# Side-chain substitutions in a minibinder against a Sporosarcina helix-turn-helix regulator

A protein surface made of loops and short stretches of helix poses a mixed chemical problem. Its hydrophobic side chains favor burial, while its exposed backbone groups need hydrogen-bond partners to replace any water that a binder displaces. The site examined here, on a helix-turn-helix transcriptional regulator from Sporosarcina, presented both features to a helical minibinder of 90 residues.

Target sequence: MISENGVPFYLIQTLHSLRLKYGMNSIDLAERIGVSLTTYEEWEKDSSAISFNHMLKLEEVFQMPSKYIYFGKDITLSNPERTNRK

Starting binder sequence: MKKLLKQEKKLIKKLEKLEKKAAKTYEKLADIQKLVKKAMDDGDDASEDEYDKIFLRIRAQLVAIEVEQFATDYQLQRVQRQIRRLRAAQ

The predicted pose of the binder on its target:
């Protein structure tokens, strides 16, 4: 299924999934973004309140448009891509 | 089989409605992103904060629509598999 912004939904990834994909640890990622480790860890549980400014920083760190990033609450029951499940 | 075909049609119509709703919401998101970006570039912190709250609300609306699209598509795929199974067992 393709999202309305033209990105297939299975390509939209959580922060956790992206961090693991690129082999980064949370401490380094929080430092690159400019937030505390605690804040970053909270974002991995619920990314719905990440500001526009921090969203732009995430684009810079991950080198990708934010439309590929999931900004919402943890909905594992409705989002199988979070765990890379079949 | 008659029940499954009705369910399939209902889910397809729901996806069409969600696509239209997502397109409208995405246009609003693009508009507010421009306002937040301009406020940031101008150093206008009060406007940036105001527009960011609107941005967060619209982004949450779009995300909710996209989650519903994914869930609805998953349901449709299950119904379509059941239809194919029953047709193959005739």
């Amino acid at each position: 299924m393709i999202s309305e912004n033209g990105v297939p939904f299975y390509l939209i990834q959580t922060l956790h999934s992206l961090r693991l994909k690129y082999g980064m640890n949370s401490i380094d990622l929080a430092e690159r973004i400019g937030v505390s480790l605690t804040t970053y860890e909270e974002w991995e549980k619920d990314s719905s309140a990440i500001s526009f400014n921090h969203m732009l920083k995430l684009e810079e760190v991950f080198q990708m448009p934010s439309k590929y990033i999931y900004f919402g609450k943890d909905i594992t029951l409705s989002n199988p891509e979070r765990t890379n499940r079949k | 089989m008659k029940k499954l075909l009705k369910q399939e049609k209902k889910l397809i119509k729901k996806l069409e409605k969600l696509e239209k709703k997502a397109a409208k919401t995405y246009e609003k998101l693009a508009d507010i992103q421009k306002l937040v970006k301009k406020a940031m570039d101008d150093g206008d912190d009060a406007s940036e904060d105001e527009y960011d709250k609107i941005f967060l609300r619209i982004r949450a609306q779009l995300v909710a629509i996209e989650v519903e699209q994914f869930a609805t598509d998953y349901q449709l795929q299950r119904v379509q598999r059941q239809i194919r199974r029953l047709r193959a067992a005739q």

All structures and binding effects described here were predicted by computation, and none was measured. Each mutant was made from, and compared with, the best design up to that point, called the baseline.

In the starting model, the binder's first helix ran from the target's N-terminal loop to its Phe52. The second helix lay against the target loop spanning Ser48 to Ser51 and continued toward the target's Tyr70, Ile75 and Phe9.

## The first helix and the central loop contacts

The mutant carrying E19K and M40Q ranked lower than the baseline. Binder Met40 had packed against the target's Phe52, Asn53 and Leu56, whereas Gln40 made only a hydrogen bond to Asn53, as binder Glu48 now did too. Binder Glu19 had grazed target Met1 and Glu4, and Lys19 found no lasting partner. The new hydrogen bonds may have been a poor exchange for nonpolar packing, although the two substitutions were not separated.

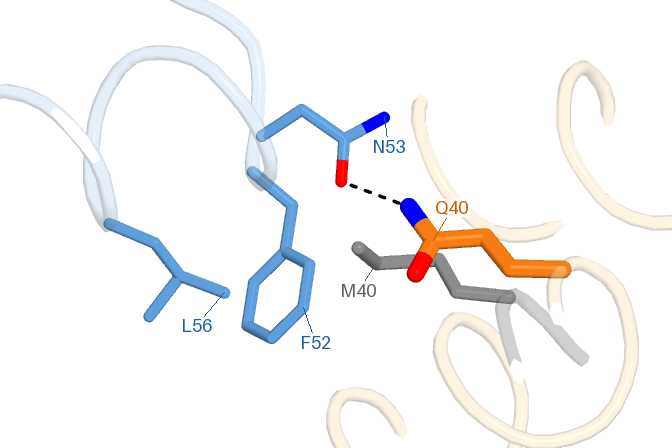
M40Q beside target Phe52, Asn53 and Leu56, with the old side chain in gray, the new one in orange and target residues in blue. Dashes in these pictures mark polar contacts in a single prediction; the text follows the consensus of the predictions, so the two can differ.

With R59A and F70V, the binder was far less likely to bind, by the model, which could not place it reliably. Binder Arg59 had hydrogen-bonded to the backbone of target Ser48 and Ile50 and rested against Phe71, while binder Phe70 had packed on target Phe9. Alanine cannot supply such side-chain hydrogen bonds, and valine lacks the reach of an aromatic ring. Either loss, or both, could have been responsible.

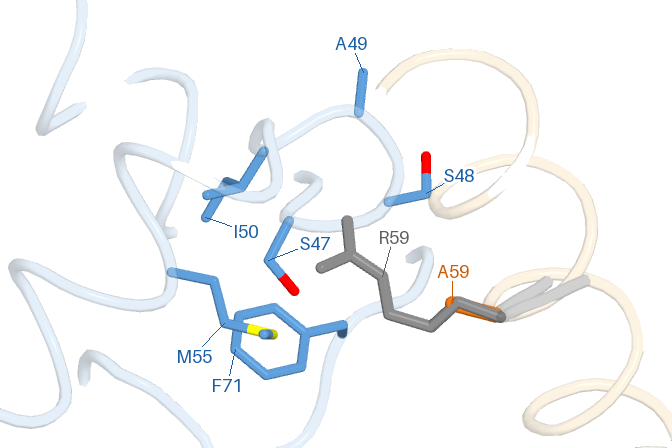
R59A, overlaid on the baseline pose, near target Ser48, Ile50 and Phe71.

K20A left the ranking essentially unchanged. Neither lysine nor alanine at this first-helix position kept contact with the target, so the long, charged side chain appeared dispensable.

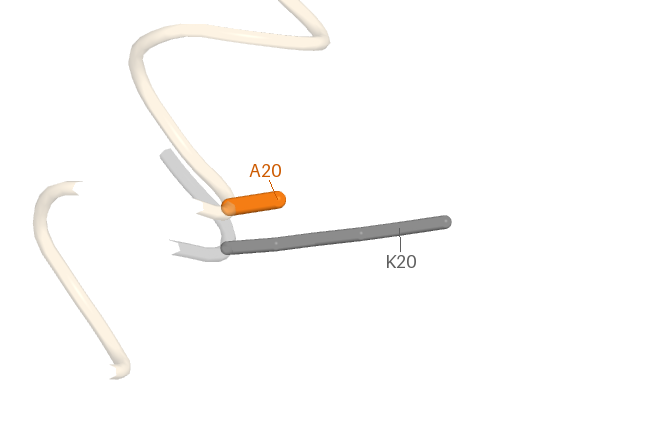
K20A, with no target residue near enough to be drawn.

## The target's N-terminal region and aromatic surfaces

After D73Y, predicted affinity was about the same. Binder Asp73 had lain against target Met1, but the tyrosine packed on Phe9 and the pose shifted. Binder Tyr26, Glu66 and Gln69 gained contacts with target Gly6, Ile12 and Phe9, respectively. The added packing brought no clear benefit, and the substitution was not kept.

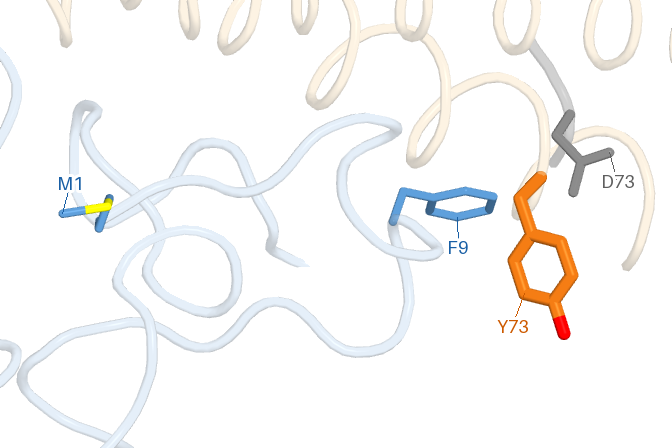
D73Y with target Met1 and Phe9.

Combining E48S and F70Y gave what was expected to be a much weaker binder, for which no dependable pose emerged. Binder Glu48 had only brushed target Asn53, and binder Phe70 had packed on target Phe9. Tyrosine retains the ring but adds a hydroxyl, which can be costly to bury without a partner. That was one possible explanation, but the serine could also have contributed.

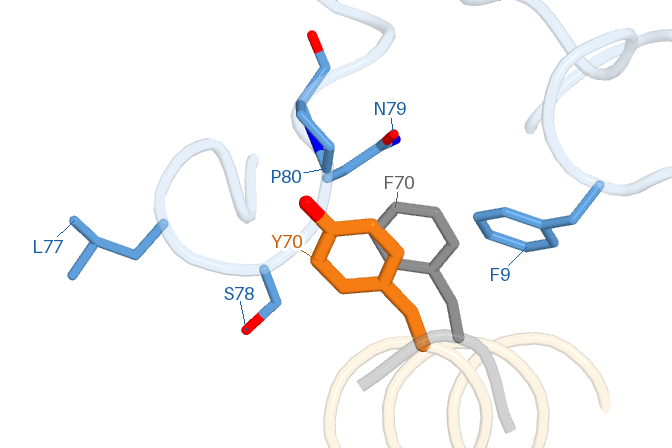
F70Y, overlaid on the baseline pose, near target Phe9, Leu77 and Pro80.

The V67T mutant ranked level with the baseline. Binder Val67 had packed on target Ile75, whereas the similarly shaped but more polar threonine made only a glancing contact with Leu77 in a shifted pose. The contact with Ile75 thus seemed not to be essential.

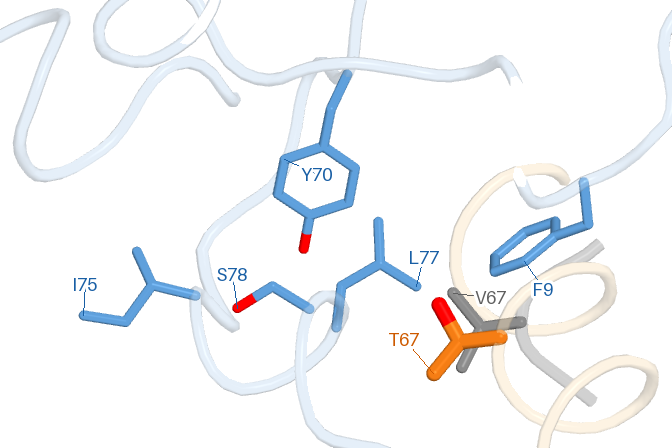
V67T among target Phe9, Tyr70, Ile75 and Leu77.

Y26F together with Q33M made little difference to predicted affinity. Binder Phe26 kept the tyrosine's contact with target Asn5 and added one with Glu4, and binder Met33 lay against target Phe52 as the glutamine had. Making both first-helix side chains less polar offered no evident advantage.

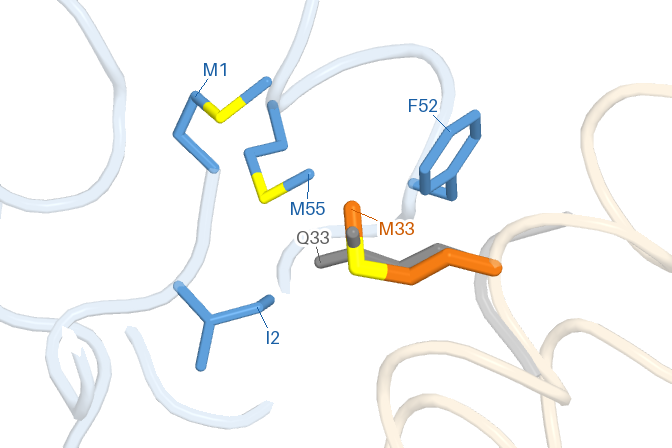
Q33M with target Met1, Ile2, Phe52 and Met55.

## Around target Phe52, Asn53 and Phe71

The E48Y mutant ranked higher and became the baseline. Where binder Glu48 had scarcely reached target Asn53, Tyr48 packed on Phe52 and hydrogen-bonded to the Asn53 backbone, with an accompanying shift in pose. Tyrosine probably suited this second-helix position because one side chain could both cover an exposed aromatic ring and satisfy the adjacent backbone.

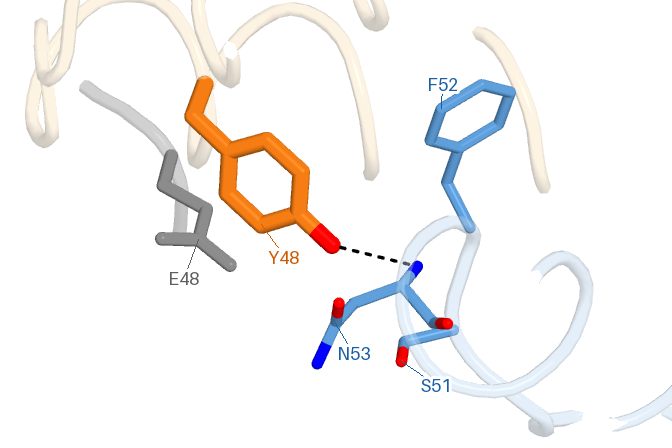
E48Y beside target Ser51, Phe52 and Asn53.

Predicted affinity was higher with M40L and V63T, and both were carried forward alongside Tyr48. Binder Leu40 preserved the methionine's packing on target Phe52 and Asn53, though not on Leu56. On the second helix, Thr63 retained the valine's contacts with target Tyr70 and Phe71 and added a hydrogen bond to the Phe71 backbone. Threonine offers a hydroxyl within nearly the shape of valine, and leucine is hydrophobic like methionine but less flexible. Either property might have helped, and neither substitution was tested alone.

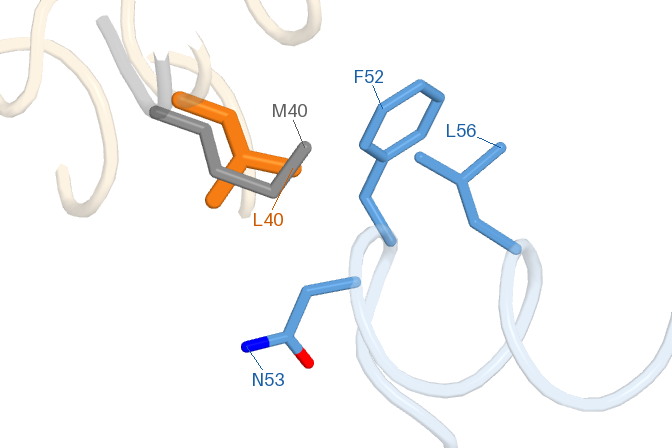
M40L with target Phe52, Asn53 and Leu56.

E68Q neither raised nor lowered the ranking appreciably. This second-helix position had no persistent target contact as either glutamate or glutamine, which suggested that its charge mattered little to the interface.

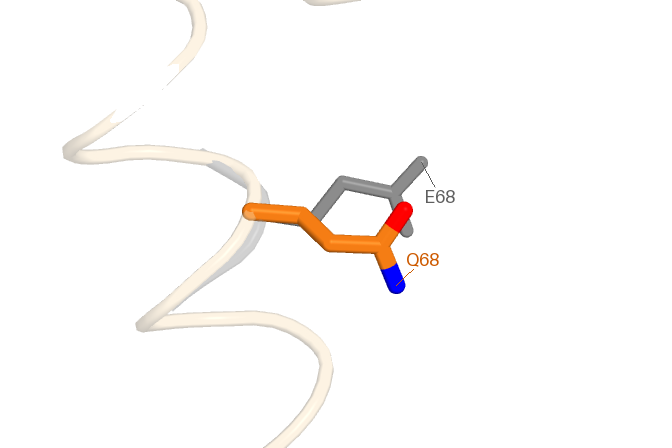
E68Q, with no target residue within drawing range.

The pairing of E19G with Y48W ranked far lower. Binder Trp48 kept neither the tyrosine's packing on target Phe52 nor its hydrogen bond to Asn53, and Gly19 lost the glutamate's faint contacts with target Met1 and Ile2. Binder Asp52 also stopped packing on target Ser51, while binder Tyr26 gained a contact with target Lys67. Tryptophan is bulkier than tyrosine and presents its hydrogen-bond donor differently, so it may have fitted poorly. Glycine could also have destabilized the first helix.

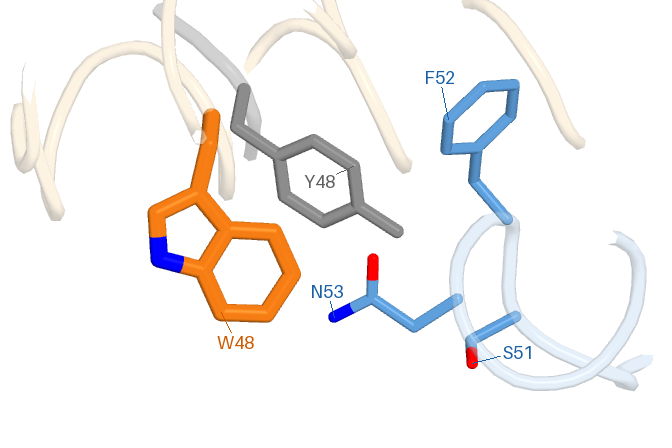
Y48W near target Ser51, Phe52 and Asn53.

## The rim of the Phe52 patch and the binder's outer surface

With V36T and D42A, the design was about as likely to bind, by the model, as the baseline. Binder Thr36 packed on target Phe52 just as valine had, and position 42 stayed clear of the target before and after. Binder Tyr26 and Lys37 picked up contacts with target Lys67 and Leu56, respectively, to no evident benefit.

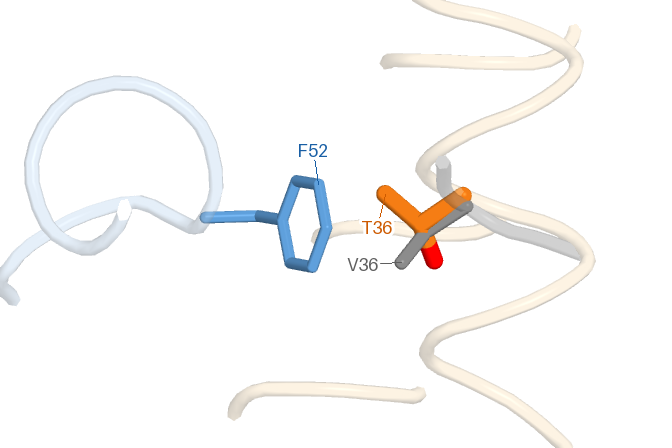
V36T, from the mutant also carrying D42A, against target Phe52.

V36T combined with R57K showed no real change in rank. The threonine again lay on target Phe52, and binder Tyr26 again reached target Lys67. At binder position 57, lysine preserved the arginine's positive charge, and neither side chain engaged the target steadily.

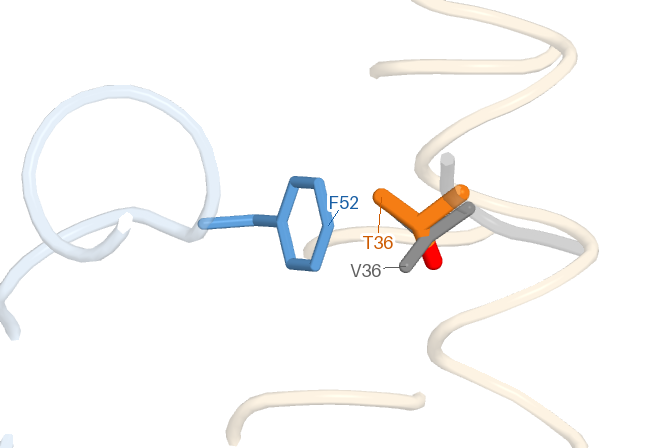
V36T, from the mutant also carrying R57K, beside target Phe52.

For V36T with D52N, predicted affinity stayed close to the baseline. Binder Asn52 gave up the aspartate's packing on target Ser51 but kept its hydrogen bond to the backbone of target Phe52, while binder Thr36 and Tyr26 behaved as in the preceding mutant. Asparagine matches aspartate in size and can still accept a hydrogen bond, so the negative charge appeared unnecessary.

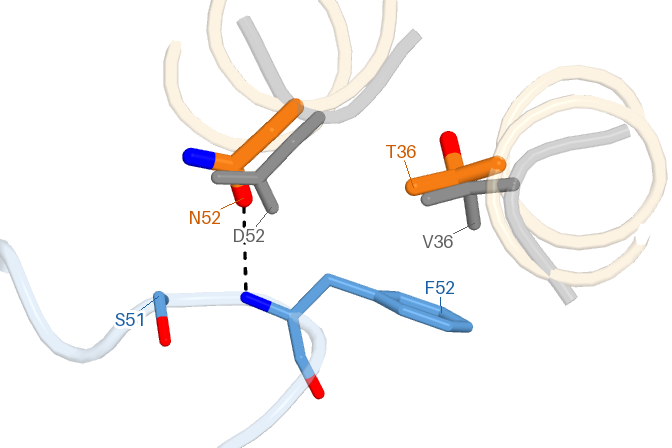
D52N and V36T with target Ser51 and Phe52.

V36T by itself was expected to bind about as well as the baseline. Packing on target Phe52 persisted, and the contact between binder Tyr26 and target Lys67 recurred. The position evidently tolerated a hydroxyl in place of a methyl group, and the substitutions previously paired with V36T were probably close to neutral as well. None was retained.

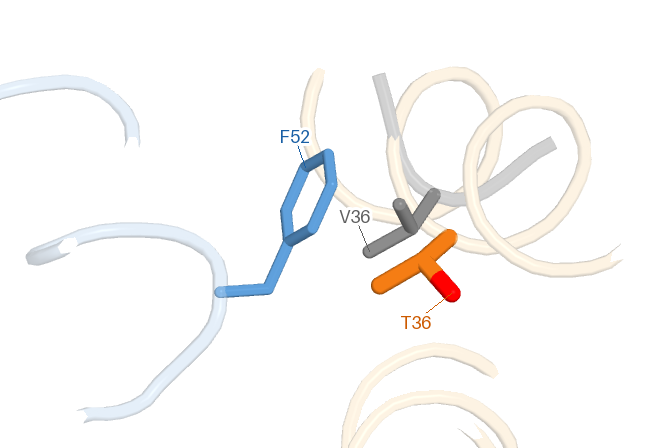
V36T alone, next to target Phe52.

Y48T produced a much lower predicted affinity. Binder Thr48 held no stable contact with the target, forfeiting both the packing on Phe52 and the hydrogen bond to Asn53. The pose shifted, and binder Tyr26, Thr63 and Gln69 lost their packing on target Gly6, Phe71 and Phe9, respectively. Because this substitution stood alone, it showed that a hydroxyl on a short side chain could not replace tyrosine. The ring probably supplied both reach and packing surface, helping to seat the whole binder.

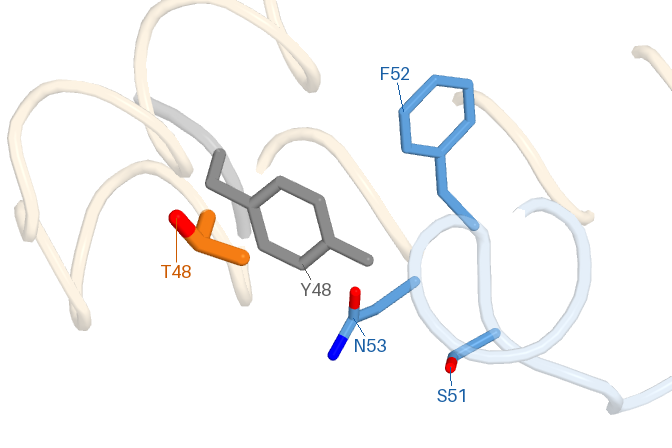
Y48T near target Ser51, Phe52 and Asn53.

The I65V mutant ranked much like the baseline. Binder position 65 made no sustained target contact with either side chain. Binder Tyr26 met target Lys67 here too, so that contact was not specific to V36T.

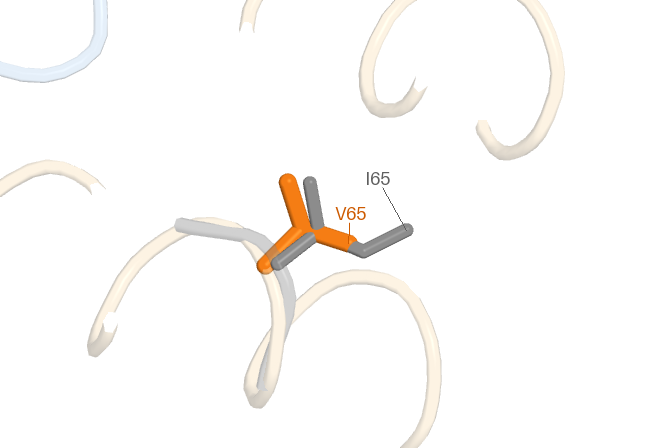
I65V, with no target residue close enough to be shown.

E50K left the modelled likelihood of binding about where it was. Neither glutamate nor lysine at this binder position engaged the target, which probably explained why even a charge reversal was tolerated.

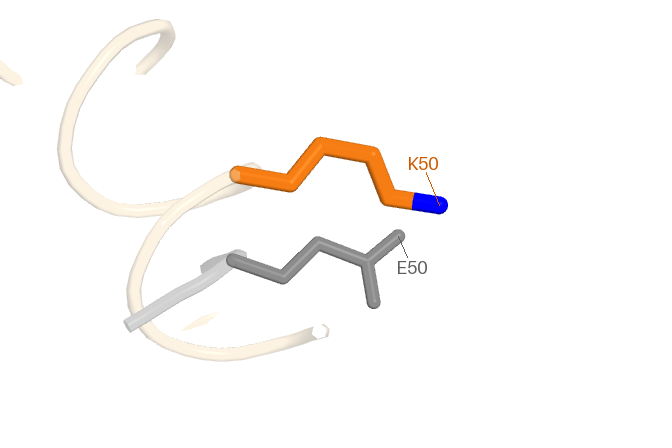
E50K, with no target residue near enough to appear.

The mutant bearing E19S and D52Y was expected to be a far weaker binder, and its position on the target could not be predicted with confidence. Binder Asp52 had packed on target Ser51 and hydrogen-bonded to the Phe52 backbone, while binder Glu19 had only skimmed target Met1 and Ile2. A large ring might not fit where aspartate and asparagine had lain close to the backbone. However, every mutant altered at position 19 ranked lower and none isolated that change, so a role for Glu19 remained possible.

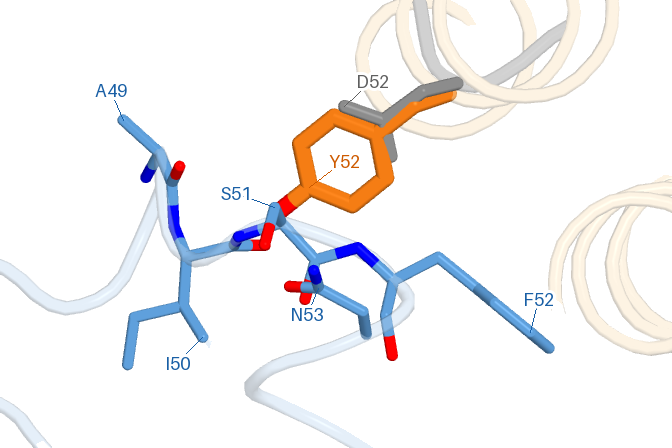
D52Y, overlaid on the baseline pose, near target Ile50, Ser51, Phe52 and Asn53.

## The assembled interface

The best design carried M40L, E48Y and V63T. It ranked higher than the starting design, and its interface was predicted with confidence.

Final binder sequence: MKKLLKQEKKLIKKLEKLEKKAAKTYEKLADIQKLVKKALDDGDDASYDEYDKIFLRIRAQLTAIEVEQFATDYQLQRVQRQIRRLRAAQ

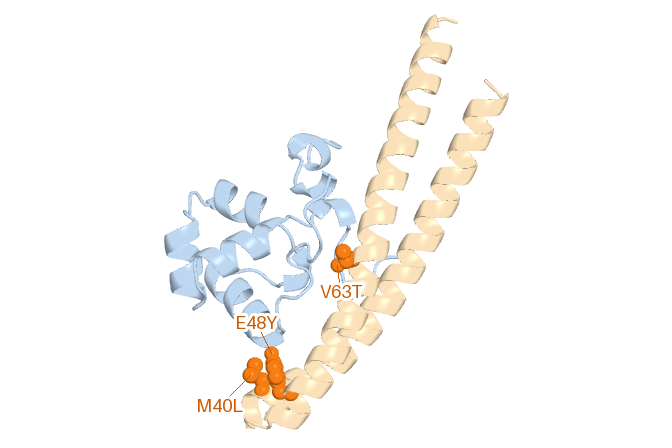
The whole final complex, with the target in pale blue, the binder in pale orange and side chains that differ from the start as orange spheres.

The predictions favored enclosing target Phe52, which was contacted by binder Gln33, Val36, Lys37, Leu40, Tyr48 and Phe55, while pairing the nearby backbone with polar groups. The clearest preference was for tyrosine at binder position 48, where it provided both ring packing and a hydrogen bond. Position 52 accommodated a compact acceptor, either aspartate or asparagine, and position 36 took valine or threonine.

Evidence from paired substitutions, and therefore less certain, favored a hydrophobic side chain at binder position 40, arginine at 59 for the backbone of target Ser48 and Ile50, and threonine at 63 for the backbone of target Phe71. It also supported keeping binder Phe70, which in the final model lay against target Phe9, Tyr10 and Leu77.

The predictions argued against threonine at binder position 48 and, more tentatively, against serine or tryptophan there, glutamine at 40, alanine at 59, tyrosine at 52, and replacing Phe70 or Glu19. The substitutions tried away from the interface, at binder positions 20, 42, 50, 57, 65 and 68, brought no predicted gain.